The nanobody covers a largely helical surface of its target, a helix-turn-helix domain-containing protein. This surface offers a leucine-rich patch, an exposed loop backbone and a border of positively charged side chains.

Target sequence: MSEELAIARRAVQLYAETHPRPVHVTQTQAAEMLGITARTVHTLVRTGKLKLNGLGRIPIAQIDELIAARNA

Starting nanobody: QVQLVESVGGLVQPGDSLRLSCAASGPGFSKYDFAWFRQVPGKEREFVSHILFGVITNYADSVEGRFTISRDSAKRTVYLQMNTLAPEDTAAYYCAASNLKHLDMDDPESYNSWGQGTLVTVSS

Backbone model:
Amino acid sequence: MSEELAIARRAVQLYAETHPRPVHVTQTQAAEMLGITARTVHTLVRTGKLKLNGLGRIPIAQIDELIAARNA
Amino acid sequence: QVQLVESVGGLVQPGDSLRLSCAASGPGFSKYDFAWFRQVPGKEREFVSHILFGVITNYADSVEGRFTISRDSAKRTVYLQMNTLAPEDTAAYYCAASNLKHLDMDDPESYNSWGQGTLVTVSS
Repeated sequence: MSEELAIARRAVQLYAETHPRPVHVTQTQAAEMLGITARTVHTLVRTGKLKLNGLGRIPIAQIDELIAARNA
Repeated sequence: QVQLVESVGGLVQPGDSLRLSCAASGPGFSKYDFAWFRQVPGKEREFVSHILFGVITNYADSVEGRFTISRDSAKRTVYLQMNTLAPEDTAAYYCAASNLKHLDMDDPESYNSWGQGTLVTVSS
């Protein structure tokens, strides 16, 4: 393994260890974070109440907005 | 837990509108998700509408476009605006609330607080 590759790999590892939550999540992960069933999340996606990104995942900002609204 | 009291329903004609209200008392109003269910005697309770996180609304297919659920946090009240009523909407209407995890919002067992029910009759 080249020295540059080893350094890059270590930098990625350190970044992942010290940096925040993923930018987007699966529907199953969203269900757990919101305290609702996966079936309910699928319904919210199907009816357009939760939006999927181009990767078929839910941007975590939507999750944060809902949690904040509940706590307001 | 919140306590829920529905407004008085009524007898109306087909095509009429009626607004139900559900007054919630007790702590934690903003932490609850709310729903309306209805029940015809001899049948199971049927999902009508919910409002989740205070902002997300969904409706049963049979009422979508005619009914609107809303919430007023200052008055601690949830509403169901029912427009274009038809005889098939005749039922006892129940307000429900949940602060439980793993909420399955069209399942009555997901709700841990219920109003006493109010009768809405649409003449045929």

Numbering runs sequentially along each chain, without an antibody scheme, and residues belong to the nanobody unless assigned to the target. All structures and binding outcomes are predictions from a modeled interface, not measurements. Each variant is built on the current lead, initially the starting nanobody.

## Variant 1

The mutations are D33→I, T57→G, L103→F and D106→N. D33 and D106 form salt bridges with target R70 and R39, respectively. The T57 backbone bonds to target K49, and the L103 backbone to target G35, T37 and T40. The combination is predicted to weaken binding. No reliable pose emerges, but removing acids that face arginines is a plausible cost.

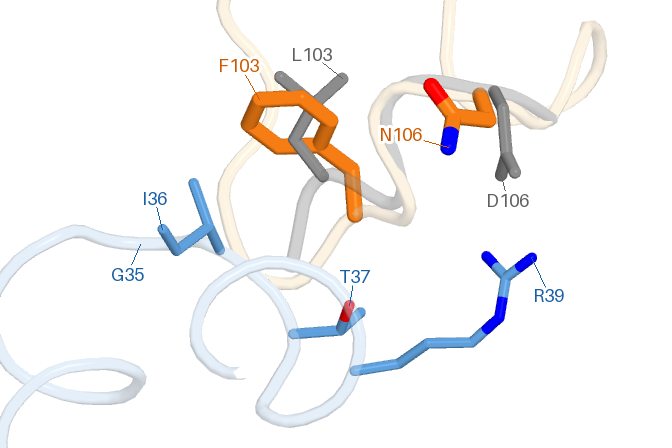
L103→F and D106→N overlaid on the earlier pose near target G35, I36, T37 and R39, with old side chains gray, new ones orange and target residues blue. Each close-up shows one of several predicted models, with close polar atoms joined by dashes; the text follows the consensus of the predictions, so the two can differ.

## Variant 2

K31→G, F53→L and T57→S alter CDR1 and CDR2. K31 hydrogen-bonds to target R70 and N71, F53 rests against target L34, L66 and R70, and T57 bonds to target K49. Predicted binding weakens. The new geometry is uncertain, though leucine may cover the hydrophobic patch less fully than a ring.

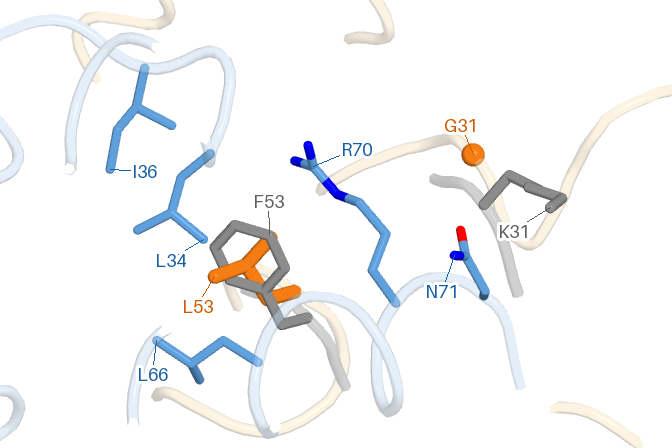
F53→L and K31→G beside target L34, L66, R70 and N71.

## Variant 3

I56→L and L100→I exchange isomers. I56 lies against target L44, K49 and L66, while L100 grazes target G35. Predicted binding is essentially unchanged, so the current lead stays. L56 retains target L44 and L66, T57 gains a hydrogen bond to target K49, and L103 loses its packing against target I36. These shifts may offset one another.

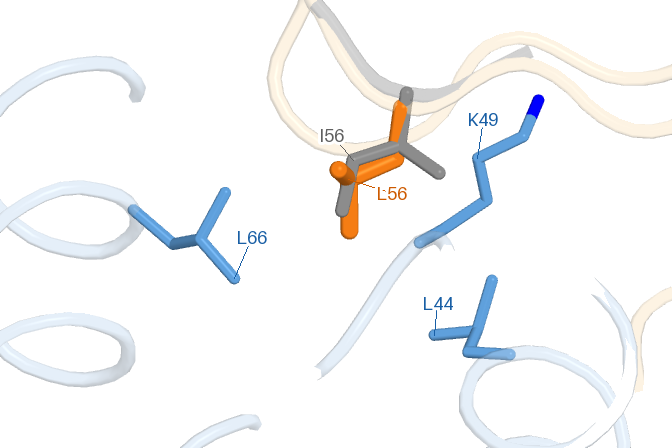
I56→L among target L44, K49 and L66.

## Variant 4

This variant combines S30→F, D104→A and M105→K. S30 skims target R70 and A72, D104 forms a salt bridge with target R39, and M105 leans on target T40. Binding is predicted to weaken. Without a dependable pose, one can only infer that removing an acid and adding a lysine suit the nearby arginine poorly.

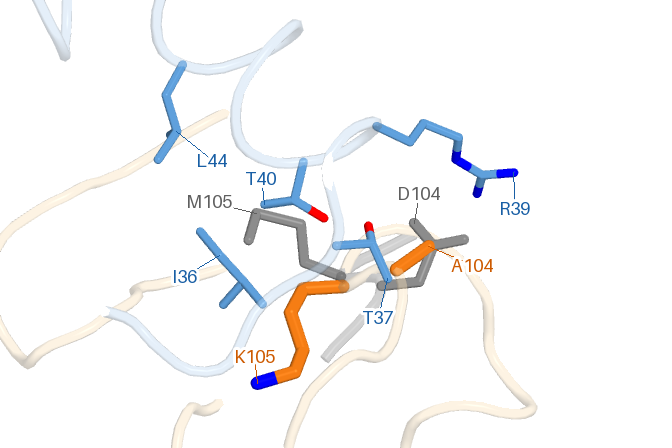
M105→K and D104→A near target T37, R39 and T40.

## Variant 5

F53→I replaces the ring on target L34, L66 and R70, V55→T changes a marginal contact with target L66, and D104→G removes a partner of target R39. Together they are predicted to weaken binding greatly. The complex cannot be placed confidently, but losing both aromatic surface and negative charge could account for this.

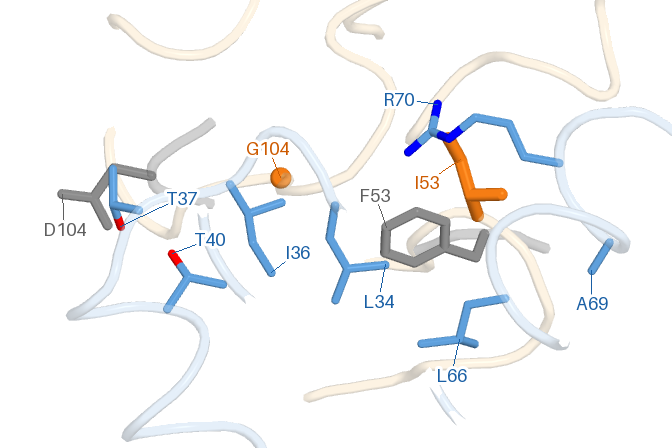
F53→I and D104→G overlaid on the earlier pose near target L34, T37, L66 and R70.

## Variant 6

Next come L52→P, I56→R and L103→I. L52 brushes target T40, I56 meets target L44, K49 and L66, and L103 follows the target's G35–T37 loop. Predicted binding weakens sharply, and no trustworthy pose results. Proline may distort CDR2, arginine brings charge to a greasy site beside a lysine, and β-branched isoleucine may disturb backbone pairing.

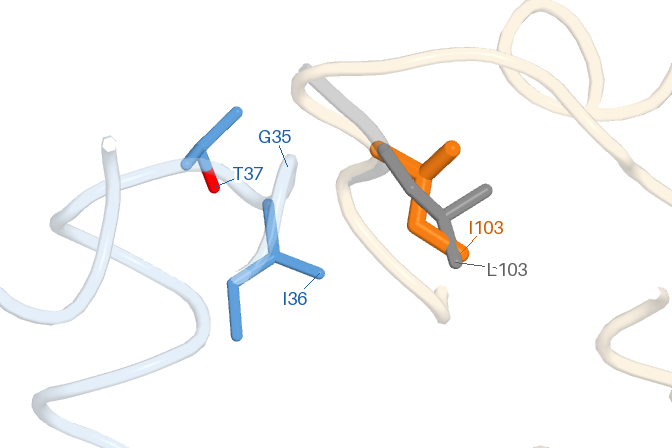
L103→I overlaid on the earlier pose along target G35, I36 and T37.

## Variant 7

K101→L changes a residue that scarcely reaches target G35, and D104→N changes an acid paired with target R39. The pair is predicted to weaken binding, with the new contacts unresolved. Asparagine keeps roughly aspartate's shape, which points to charge, although K101→L may contribute.

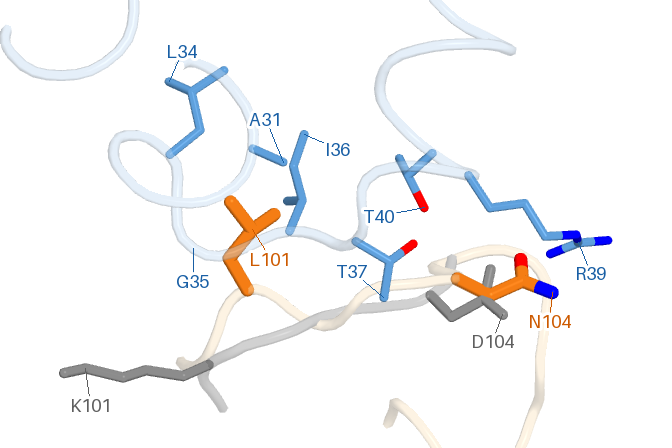
D104→N and K101→L overlaid on the earlier pose near target G35, T37 and R39.

## Variant 8

S30→R accompanies H102→G, M105→A and D106→Y in CDR3. S30 skims target R70 and A72, H102 pairs backbones with target G35, M105 contacts target T40, and D106 bridges to target R39. This set is predicted to strengthen binding and becomes the current lead.

R30 now hydrogen-bonds to the backbone of target A72, G102 preserves the backbone pairing, and the A105 backbone bonds to target T40. Y106 settles against target T43, and N58 gains a bond to target K49. Smaller side chains may help CDR3 seat closely, though no mutation can be credited alone.

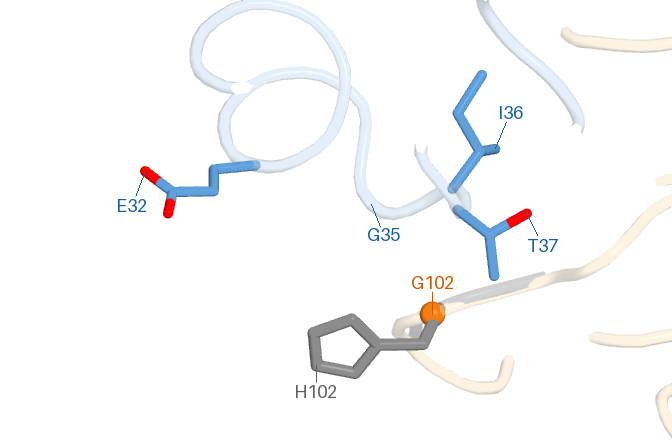
H102→G beside target G35, I36 and T37.

## Variant 9

F53→V and N58→F both lie in CDR2, where F53 covers target L34, L66 and R70, and N58 hydrogen-bonds to target T47 and K49. Binding is predicted to weaken substantially. The pose is uncertain, but valine may underfill the patch while phenylalanine crowds a polar site.

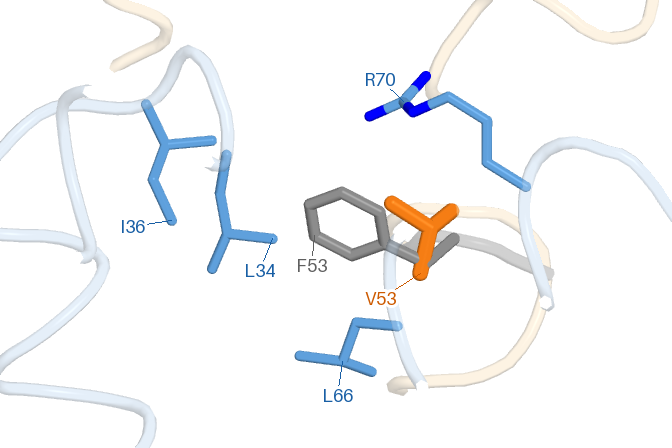
F53→V facing target L34, L66 and R70.

## Variant 10

L52→Y enlarges a residue lightly touching target T40 and L44, and D104→L replaces the acid at target R39. A large weakening of binding is predicted, with no reliable placement. Since D106 is already gone, CDR3 now lacks either original partner for that arginine, a likely penalty.

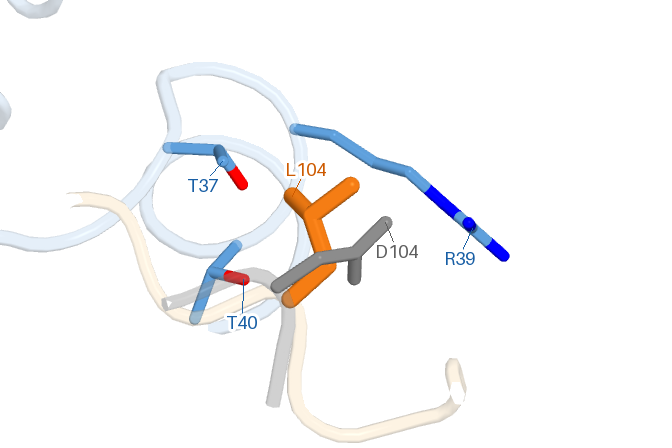
D104→L overlaid on the earlier pose near target T37, R39 and T40.

## Variant 11

Here F53→Y joins N58→G and L100→A. F53 sits on target L34, L66 and R70, N58 bonds to target T47 and K49, and L100 grazes target G35. Predicted binding strengthens, and all three mutations enter the current lead.

Y53 keeps the ring's contacts, adds target I67 and hydrogen-bonds to the backbone of target L34. G58 makes no lasting contact, but T57 gains a bond to target K49. Tyrosine's combination of ring and hydroxyl is a plausible, though unisolated, contributor.

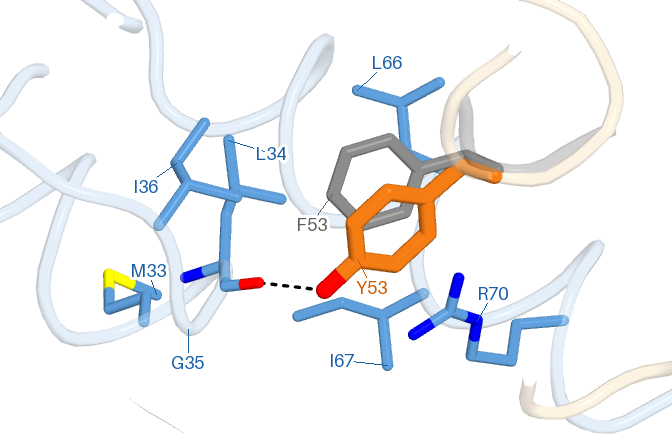
F53→Y among target L34, L66, I67 and R70.

## Variant 12

H50→L changes a residue just reaching target L44, while I56→L revisits the contact with target L44, K49 and L66. The pair is predicted to strengthen binding and is carried forward.

L56 now nestles among target L44, L50 and L66, whereas the nanobody's own L50 has no steady contact. V55 meets target A69, framework E64 forms a salt bridge with target K49, and D104 bonds to target T40, although K31 and T57 lose contacts. Because I56→L also appeared in a neutral variant, the gain may depend on H50→L or earlier mutations.

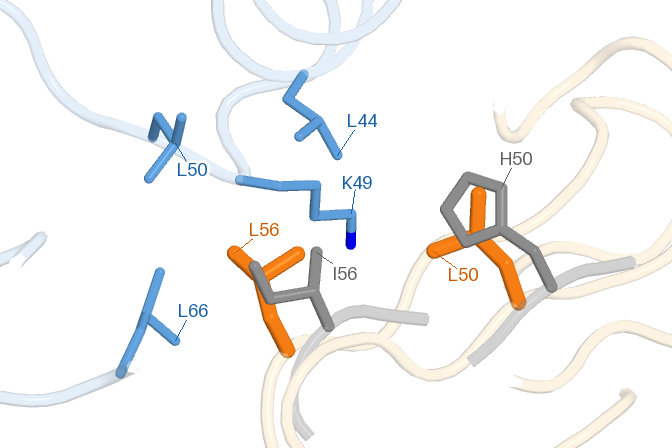
I56→L and H50→L near target L44, K49, L50 and L66.

## Variant 13

The mutations are D33→E, Y53→H and A105→L. D33 pairs with target R70, Y53 spans target L34, L66, I67 and R70, and A105 contacts target T40. Predicted binding weakens markedly.

Yet E33 keeps the salt bridge, and L105 adds target I36. H53 loses target L34 and bonds to the backbone of target L66 instead. That loss may matter, but the contacts do not explain so large a decline.

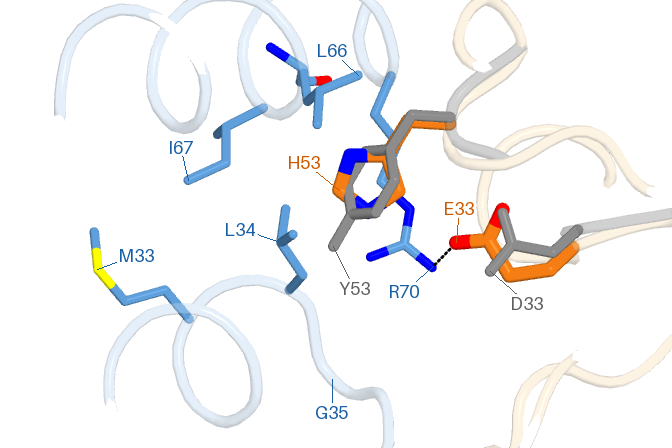
Y53→H and D33→E near target L34, L66, I67 and R70.

## Variant 14

L56→K, D104→S and Y106→F come together. L56 occupies the target's leucine cluster, D104 engages target T37, R39 and T40, and Y106 rests on target T43. They are predicted to weaken binding severely. No credible pose is available, but burying a lysine and removing the acid are both likely liabilities.

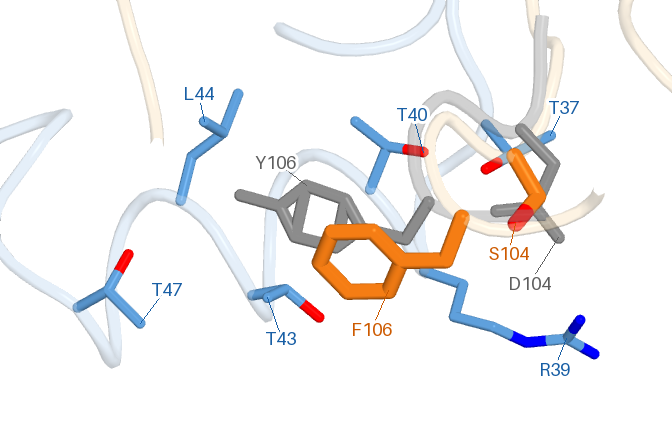
Y106→F and D104→S overlaid on the earlier pose near target R39, T40 and T43.

## Variant 15

R30→W and L103→W introduce large rings. R30 by now only brushes target R70, while L103 pairs backbones with target G35 and T37. Binding is predicted to weaken greatly.

W30 remains peripheral, and W103 keeps the pairing and adds target I36. Other packing appears, but the K31 bond to target R70 and the E64 bridge to target K49 disappear. The added bulk may shift the nanobody away from these polar contacts.

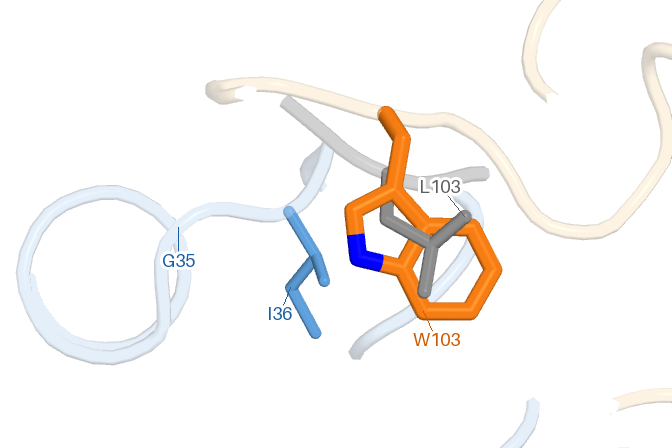
L103→W beside target G35 and I36.

## Variant 16

R30→Q, L103→Q and A105→L change residues that respectively graze target R70, pair with the target loop and contact target T40. Predicted binding weakens steeply. The pose is unresolved, though glutamine may suit the loop poorly and leucine may be too bulky at position 105.

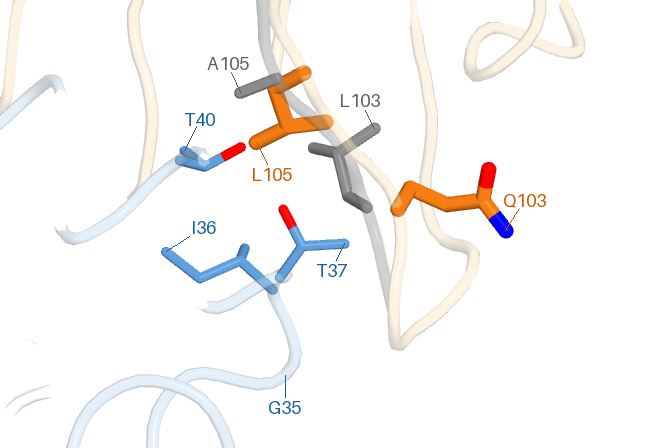
L103→Q and A105→L near target G35, I36, T37 and T40.

## What the target asks of a binder

Variant 12 is the best design overall, carrying S30→R, H50→L, F53→Y, I56→L, N58→G, L100→A, H102→G, M105→A and D106→Y. It is predicted to bind far more strongly than the start, with moderate confidence in the modeled interface.

Final nanobody: QVQLVESVGGLVQPGDSLRLSCAASGPGFRKYDFAWFRQVPGKEREFVSLILYGVLTGYADSVEGRFTISRDSAKRTVYLQMNTLAPEDTAAYYCAASNAKGLDAYDPESYNSWGQGTLVTVSS

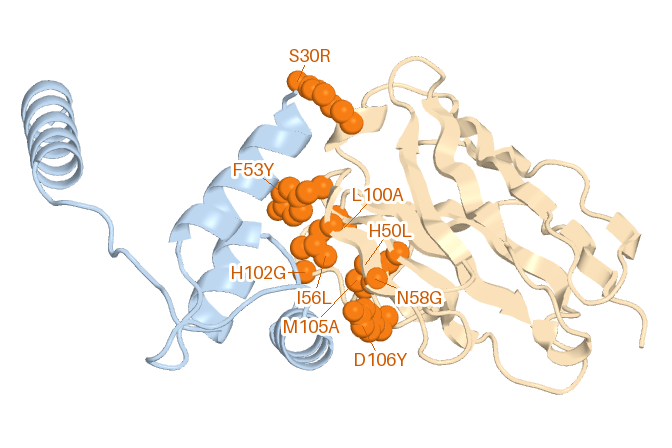
The final complex, with the target pale blue, the nanobody pale orange and side chains that differ from the start as orange spheres.

Because mutations came in groups, individual preferences remain inferences. In CDR2, the predictions favor a six-membered aromatic ring at 53, particularly tyrosine, and leucine or isoleucine at 56 against the target's leucines. They favor acids opposite the basic border: D33 for target R70, E64 for target K49 and D104 for target R39. In CDR3, they favor G102 and L103 pairing with the target loop's backbone, a small residue at 105, and Y106 against target T43.

The predictions disfavor aliphatic residues or histidine at 53, positive charge at 56, and leucine or lysine at 105. Every variant that replaces D33, L103 or D104 is also predicted to weaken binding.